Scientist: What is the target, and which part of it does the binder sit on?

Colleague: It's holo-[acyl-carrier-protein] synthase from Entomoplasmatales, the enzyme that attaches the phosphopantetheine arm to acyl carrier protein. The site is mostly helical: P19, L22, E23, R24, L28, H29, L31, E32 and Q35, edged by loop residues K18, L26, T27, P68, S70 and Q71. So greasy leucines lie beside two acids, E23 and E32. The target sequence: MNPRVGIDILEISRLDLKPVFLERILTLHELEEYQKFEDLGRKKEFCAGRWAAKEAIYKVLDEKERLPFSQLEIGYRNDRPIILTSPFESIAISISHEKHYSVAIALRWQ

Scientist: And the starting binder?

Colleague: A nanobody, numbered sequentially along the chain shown: QVQLVESGGALVQPGGSLRLSCAASGFTVSDYTMRWYRQAPGKEREWVAGMMSEDGSTSYEDSVKGRFTISRDDARNTVYLQMNSLKPEDTAVYYCNVFSDDNYWGQGTQVTVSS

This is the structural model for those sequences.
């Protein structure tokens, strides 16, 4: 039995923070968190991290399990990102940022 | 011109129900993410519920989950908030919002839950 691993990296400059883009990537809860940031750089970082994480999650899901990104909710517990969307809570994720990039990994045991 | 007009706010006893309406003009509600917010006296405006554009998926703030339901009538270009099992903590002015580049808001409708 092998674990499934997904990784994704995003260049933050690729982000266009228009409403159409945001609602394709963020859940409604995540959109509300996003809107509380005042700084554009933090807004881009938040959205890039979520996008990278959801791309990584897709790589460990079967095609029939894939939900739109706007339905895959990521939250935090003890300063660690977690998937809040059932039944994917056991998929482990991590998100890291640098000046120009966000990277995320997803790990799933089956 | 984009307009949002909320209605249906009232005084109601705890445990009661209300349905708020948000009549929209100047755009088609099904093309945009529509949201409900509320603002209690002395508090910041907080998100309550939302409905994503074409797929109609809904989401709720934790304190209203299971009690409130957002819905849409495309023929009337109107968004609703069905509020059940109302509590004094739900007392607020309720606002409708369309998520767009300009982010339009309605004037609000007062909901008061008191015995």
């Amino acid at each position: 039995m092998n674990p499934r691993v997904g990784i994704d990296i995003l260049e933050i400059s690729r982000l266009d923070l228009k409403p159409v883009f945001l609602e394709r990537i963020l859940t409604l809860h995540e959109l509300e968190e996003y809107q509380k940031f005042e700084d554009l750089g933090r807004k881009k970082e938040f959205c890039a991290g979520r996008w990278a994480a959801k791309e990584a999650i897709y790589k460990v899901l079967d095609e029939k399990e894939r939900l739109p990104f706007s339905q895959l909710e990521i939250g935090y517990r003890n300063d660690r990102p977690i998937i809040l969307t059932s039944p994917f809570e056991s998929i482990a994720i991590s998100i890291s940022h640098e000046k120009h990039y966000s990277v995320a990994i997803a790990l799933r045991w089956q | 011109q984009v307009q949002l007009v909320e209605s249906g706010g009232a005084l109601v006893q705890p445990g009661g129900s209300l349905r708020l309406s948000c009549a929209a003009s100047g755009f088609t509600v099904s093309d945009y993410t529509m949201r409900w917010y509320r603002q209690a006296p002395g508090k910041e405006r907080e998100w309550v519920a939302g409905m994503m554009s074409e797929d109609g998926s809904t989401s709720y703030e934790d304190s209203v989950k299971g009690r409130f339901t957002i819905s849409r009538d495309d023929a009337r270009n109107t968004v609703y908030l069905q509020m059940n099992s109302l509590k004094p903590e739900d007392t607020a002015v309720y606002y409708c919002n369309v998520f767009s580049d300009d982010n339009y808001w309605g004037q609000g409708t007062q909901v008061t839950v008191s015995s």

Its R35 forms a salt bridge with the target's E32 and a hydrogen bond to Q35. T33 and S53 hydrogen-bond to E23, while F99 packs against P19, L22 and L31. Framework residues Y37 and W47 also contact the helices. Every structure and binding effect we discuss comes from computation; none has been tested at the bench.

Scientist: Trial 1 makes two substitutions, S59→Q in CDR2 and D101→E in CDR3. How would they change the interaction with the target?

Colleague: They would strengthen it, by a large predicted margin, so both carry forward. S59 packed on the target's L28 and hydrogen-bonded to H29. Q59 keeps the L28 packing, and its side chain now hydrogen-bonds to the backbone of L28 and S70. E101 still packs on P19, as D101 did. The longer amide probably helps by reaching more of the target, but the pair was tried together, so the credit can't be divided.

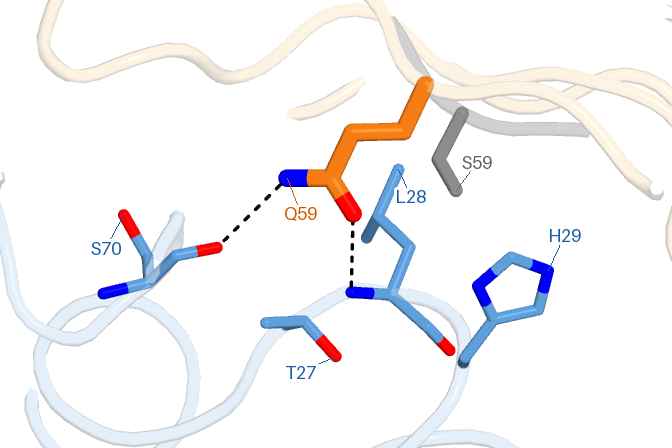
S59→Q in trial 1, near the target's T27, L28, H29 and S70, with the old side chain gray, the new one orange and the target's residues blue. Dashes in these pictures mark polar contacts in a single prediction; the text goes by what most predictions agree on, which may be fewer bonds.

Scientist: Trial 2 moves to the CDR3 tip, with F99→R and E101→S. Is binding lost?

Colleague: Yes, predicted binding declines sharply, and the running best stands. F99 had packed on the target's P19, L22 and L31, and E101 on P19. With both changed, the model finds no dependable placement for the binder, so there are no new contacts to read. A charged arginine is likely a poor replacement for a ring among greasy residues, though E101→S may share the blame.

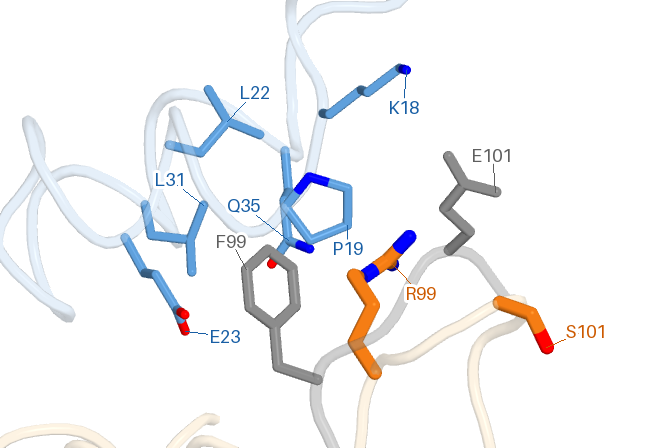
F99→R and E101→S laid onto the earlier design's pose, near the target's K18, P19, L22, E23, L31 and Q35.

Scientist: Trial 3 combines T33→K in CDR1 with Q59→I in CDR2. Is predicted binding lower or higher afterwards?

Colleague: Much lower; neither substitution is kept. T33 gave a hydrogen bond to the target's E23, and Q59 gave its bonds to the backbone of L28 and S70. The modelled complex becomes too uncertain to show what replaces them. Isoleucine can't hydrogen-bond through its side chain, which probably costs something at 59. Lysine has a charge that might have suited E23, so the contacts don't explain its part.

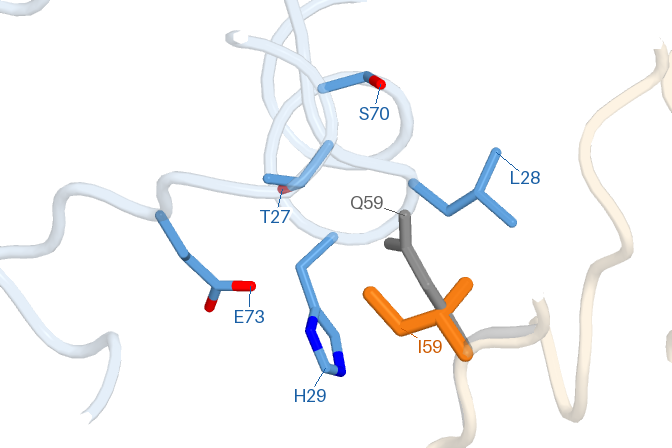
Q59→I laid onto the earlier design's pose, near the target's T27, L28, H29, S70 and E73.

Scientist: Trial 4 keeps an aromatic at 99 but enlarges it: F99→W, with E101→Q. How would that change the interaction?

Colleague: It would weaken it badly, according to the predictions, so the running best is unchanged. W99 still packs on the target's P19 and L31 and picks up Y34, but L22 is lost. Q101 holds no lasting contact, and R35, though untouched, loses its hydrogen bond to Q35. The bulkier ring may not fit where phenylalanine did, but losing the acid at 101 is mixed into the result.

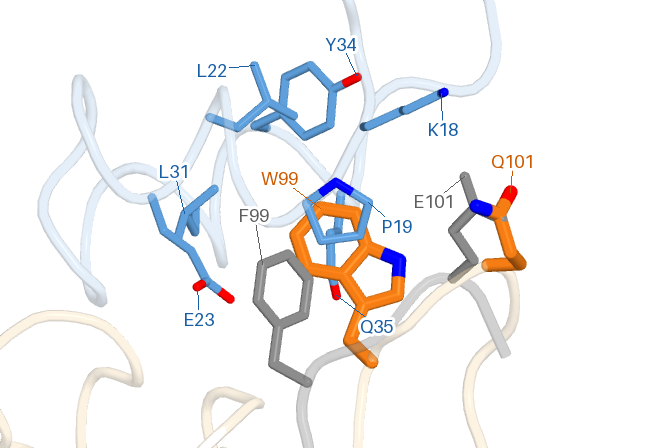
F99→W and E101→Q, near the target's K18, P19, L22, E23, L31, Y34 and Q35.

Scientist: Trial 5 pairs G50→S in CDR2 with F99→Q. Is binding lost?

Colleague: Yes, there's a large predicted decline, and both are dropped. G50 made only slight contact with the target's L28, whereas F99 was packed on P19, L22 and L31. The model no longer settles on a binding arrangement. A polar glutamine probably can't replace the greasy packing of the ring; what the serine at 50 does can't be separated out.

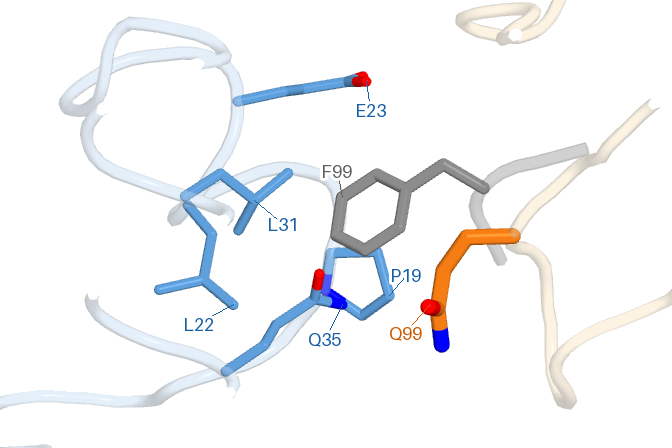
F99→Q laid onto the earlier design's pose, near the target's P19, L22, E23, L31 and Q35.

Scientist: Trial 6 has D55→S in CDR2 and E101→P in CDR3. Is the predicted binding lower or higher?

Colleague: Far lower, so the running best keeps D55 and E101. D55 hydrogen-bonded to the target's Q71, and E101 packed on P19. Neither replacement can be placed with confidence. Both substitutions remove a negative charge, which may matter with K18 of the target close to 101, but the pair doesn't show which loss hurts more.

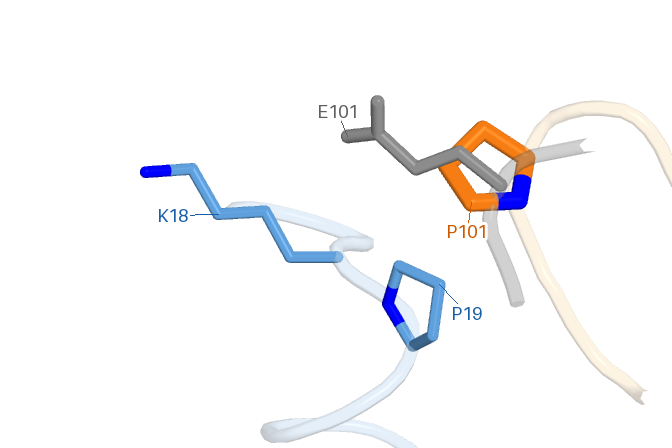
E101→P, near the target's K18 and P19.

Scientist: Trial 7 takes away one arginine and adds another: R35→L and S53→R. How would the interaction change?

Colleague: It would become much weaker in the predictions, and neither is adopted. R53 does gain a salt bridge with the target's E23, where S53 had a hydrogen bond. But L35 only grazes L28, giving up the salt bridge with E32 and the hydrogen bond to Q35. Y37 loses its contacts with E32 too. The likely reason is that uncharged leucine can't answer E32, and the new bridge doesn't make up for it.

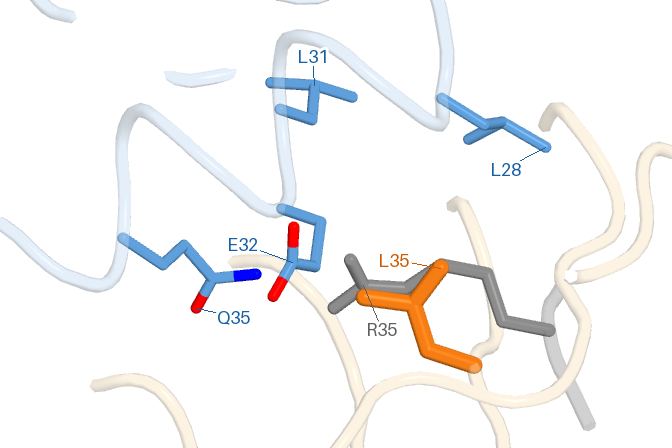
R35→L, near the target's L28, L31, E32 and Q35.

Scientist: Trial 8 stays in CDR2, with S53→I and E54→S. Is binding lost?

Colleague: No, it's gained, a plain predicted improvement, and both substitutions join the running best. I53 has little contact with the target's E23, so S53's hydrogen bond goes. S54 takes over: its side chain bonds to the backbone of E23 and packs on E23 and R24, where E54 had only slight contact with R24. M52 now also packs on T27 and S70, and D55 on P68. Removing a negative charge beside E23 may help, but the two substitutions aren't separated.

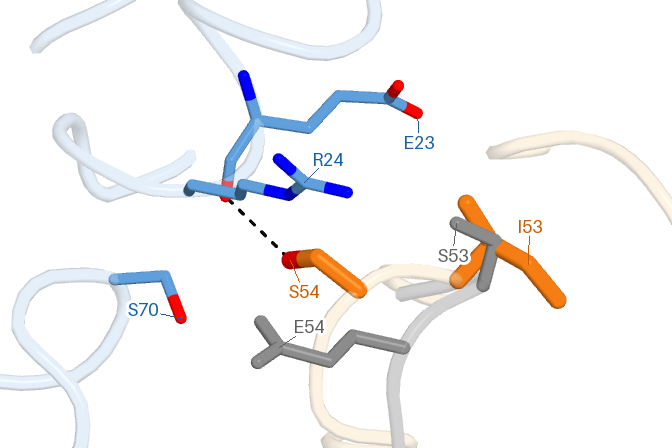
S53→I and E54→S, near the target's E23, R24 and S70.

Scientist: Trial 9 substitutes R35→F and Q59→R. Is predicted binding lower or higher than for the running best?

Colleague: Much lower, so R35 and Q59 stay. R35 held the salt bridge with the target's E32 and the bond to Q35; Q59 reached the backbone of L28 and S70. The modelled interface is no longer reliable enough to describe. Phenylalanine, like leucine earlier, has no charge to offer E32, which is a probable part of the loss. Arginine at 59 may add to it.

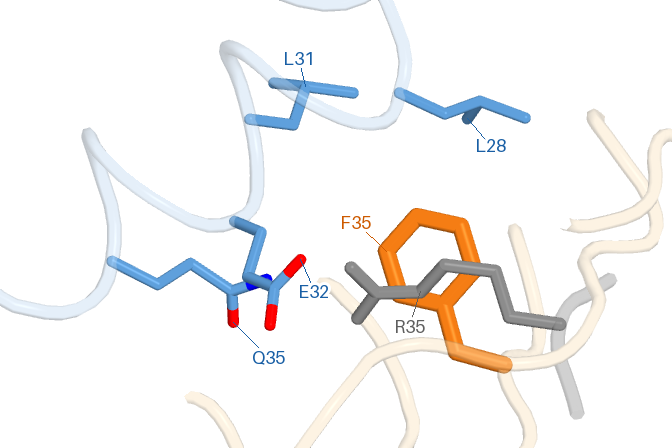
R35→F, near the target's L28, L31, E32 and Q35.

Scientist: Trial 10 makes T33 greasy, T33→I, and adds S57→P. How would that change the interaction?

Colleague: It would weaken it: a plain predicted loss, though not among the largest. I33 packs on the target's E23 and L28 but gives up T33's hydrogen bond to E23. P57 still packs on Q71, as S57 did. Q59 gains contacts with H29, while M52 loses E23, T27 and S70. A greasy side chain is probably a poor partner for an acid, but the shift around M52 could matter as much. Neither is kept.

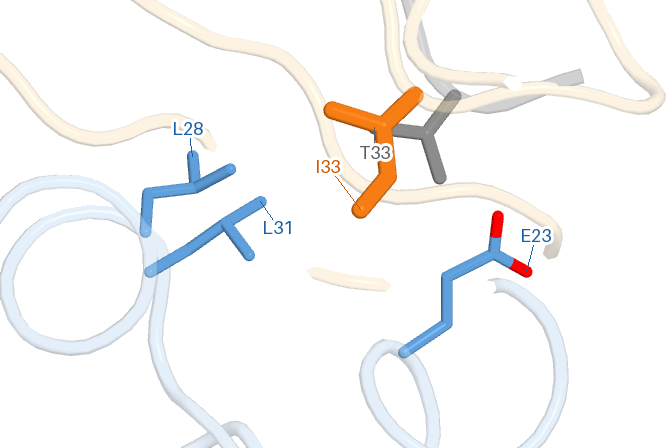
T33→I, near the target's E23, L28 and L31.

Scientist: Trial 11 has T33→D and F99→Y. Is binding lost?

Colleague: Yes, with a severe predicted decline; the running best is unchanged. T33 hydrogen-bonded to the target's E23, and F99 now packed on P19, E23 and L31. The new pair leaves no trustworthy pose. Aspartate puts a negative charge opposite another one, so repulsion is a likely contributor. Tyrosine adds only a hydroxyl to the ring, and its share is unknown.

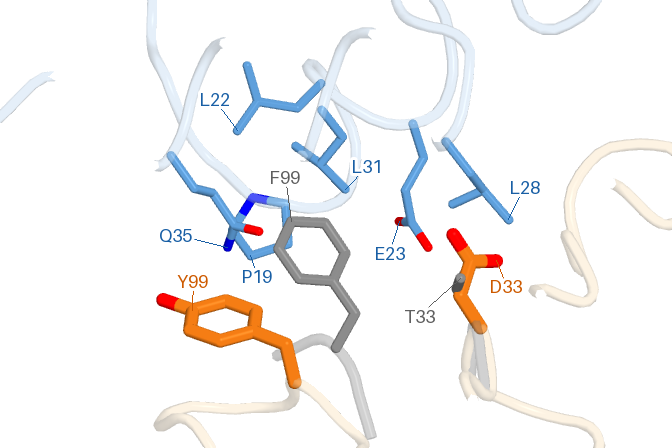
T33→D and F99→Y laid onto the earlier design's pose, near the target's P19, L22, E23, L28, L31 and Q35.

Scientist: Trial 12 returns position 53 to serine, I53→S, and adds S100→R. Is predicted binding lower or higher?

Colleague: Far lower, so I53 and S100 remain. Both had only light contact with the target, I53 with E23 and S100 with P19. The prediction gives no clear new arrangement, and such small contacts don't explain so large a drop. Nor does it prove that isoleucine is needed at 53, because S100→R came with it.

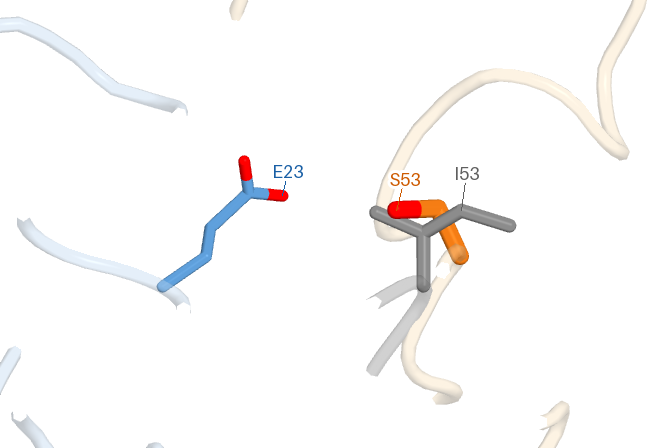
I53→S laid onto the earlier design's pose, near the target's E23.

Scientist: Trial 13 keeps both charges but changes the side chains: R35→K and E101→D. How would the interaction change?

Colleague: It would weaken greatly in the predictions, and both are rejected. R35 bridges to the target's E32 and bonds to Q35, while E101, in the current design, bridges to K18 and packs on P19. The model can't place the altered pair with confidence. Like charge alone evidently isn't enough for this combination; the shorter acid may reach K18 less well.

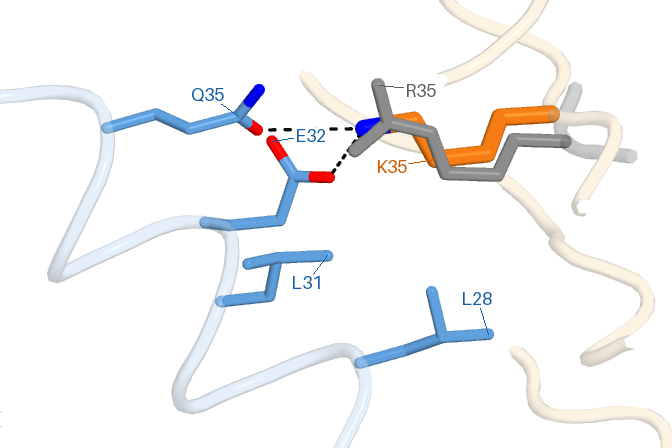
R35→K, near the target's L28, L31, E32 and Q35.

Scientist: Trial 14 tries S57→N and E101→S. Is binding lost?

Colleague: Yes, predicted binding falls steeply, and the running best stays put. S57 packed on the target's Q71, and E101 bridged to K18 and packed on P19. No convincing pose emerges. Serine has no charge to pair with K18, a likely cost, but the larger asparagine at 57 could contribute as well.

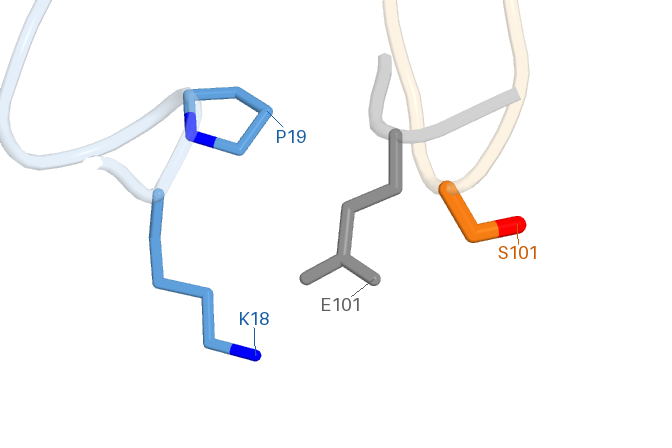
E101→S laid onto the earlier design's pose, near the target's K18 and P19.

Scientist: Trial 15 repeats R35→K, this time with F99→I. Is predicted binding lower or higher?

Colleague: Much lower again, and neither is kept. At stake are R35's links to the target's E32 and Q35, and F99's packing on P19, E23 and L31. The model loses track of how the binder sits. Isoleucine is greasy but not aromatic, so it may fill the space less well. Lysine at 35 has now failed with two different partners, which is suggestive, not conclusive.

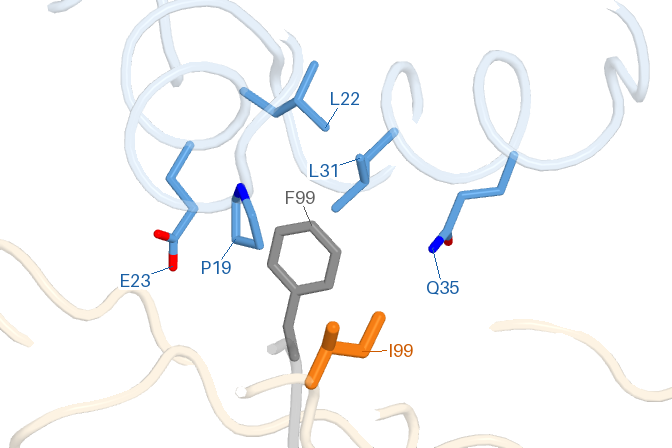
F99→I laid onto the earlier design's pose, near the target's P19, L22, E23, L31 and Q35.

Scientist: Trial 16 has T28→A in CDR1 and M51→R in CDR2. How would they change the interaction?

Colleague: They would strengthen it, a plain predicted gain, so both carry forward. The contacts don't say why: residue 28 has no lasting contact with the target before or after, and residue 51 only brushes L28 either way.

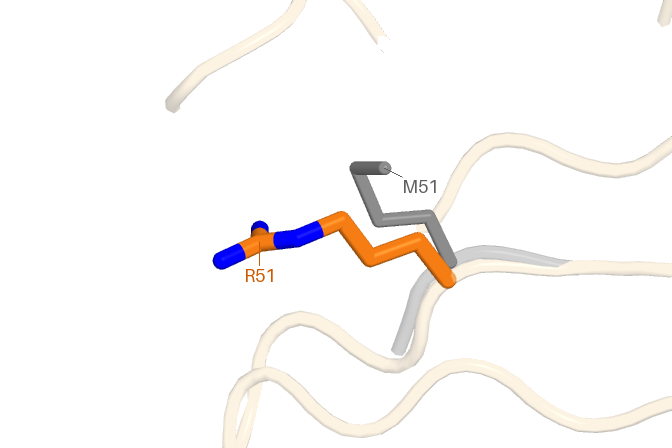
M51→R, with no target residue close enough to be drawn.

Scientist: Trial 17 substitutes T33→H and R51→Y. Is binding lost?

Colleague: Yes, a large decline is predicted, and T33 and R51 stay. T33 gave the hydrogen bond to the target's E23; R51 touched L28 only lightly. The new pair has no well-defined pose. The bulkier histidine may not fit threonine's place, but tyrosine at 51 changed too.

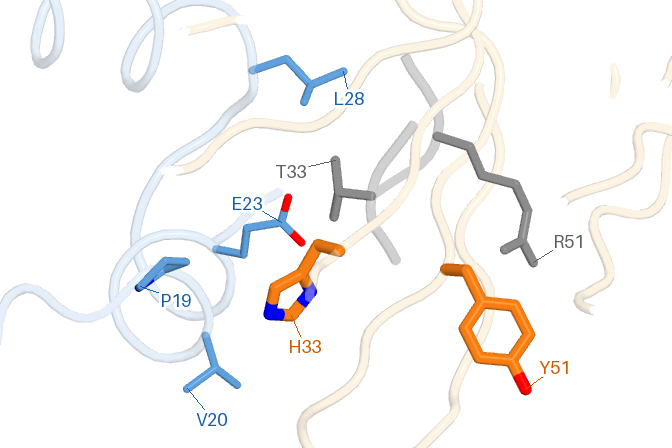
T33→H and R51→Y, near the target's P19, V20, E23 and L28.

Scientist: Which design is best overall, then?

Colleague: The one from trial 16, carrying S59→Q, D101→E, S53→I, E54→S, T28→A and M51→R. It's predicted to bind far better than the start, with a confidently modelled interface. Its sequence: QVQLVESGGALVQPGGSLRLSCAASGFAVSDYTMRWYRQAPGKEREWVAGRMISDGSTQYEDSVKGRFTISRDDARNTVYLQMNSLKPEDTAVYYCNVFSEDNYWGQGTQVTVSS

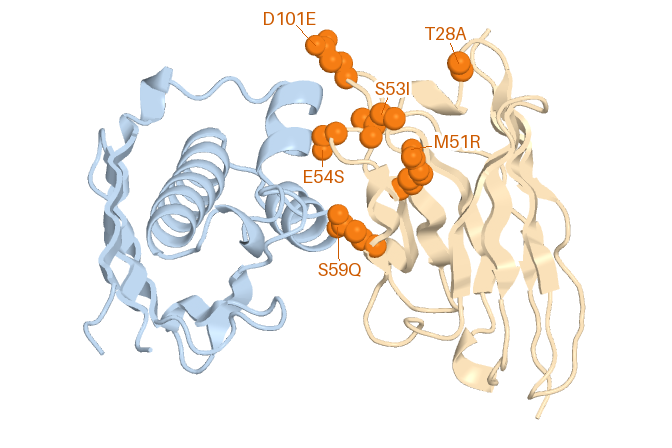
The whole complex, with the target pale blue, the binder pale orange and the side chains that differ from the start as orange spheres.

Scientist: So what does this target want from a binder?

Colleague: The predictions favor arginine at 35, facing the target's E32 and Q35; leucine, phenylalanine and lysine all came with large losses. At 99 they favor phenylalanine against P19, E23 and L31, since polar, charged, aliphatic and even other aromatic replacements fared badly. At 33, a small side chain that hydrogen-bonds to E23 looks best; avoid acids, greasy groups and bulk.

At 59, a long, neutral, polar side chain such as glutamine suits the backbone of L28 and S70. At 101, glutamate suits K18 and P19. In CDR2, serine at 54 beside E23 and R24, and aspartate at 55 near S70 and Q71, belong to the favored interface, as does small S57 against Q71. Y37 and W47 add framework contacts that were never varied.

Keep one doubt throughout: every trial changed two positions, so these are preferences supported by patterns, not isolated effects.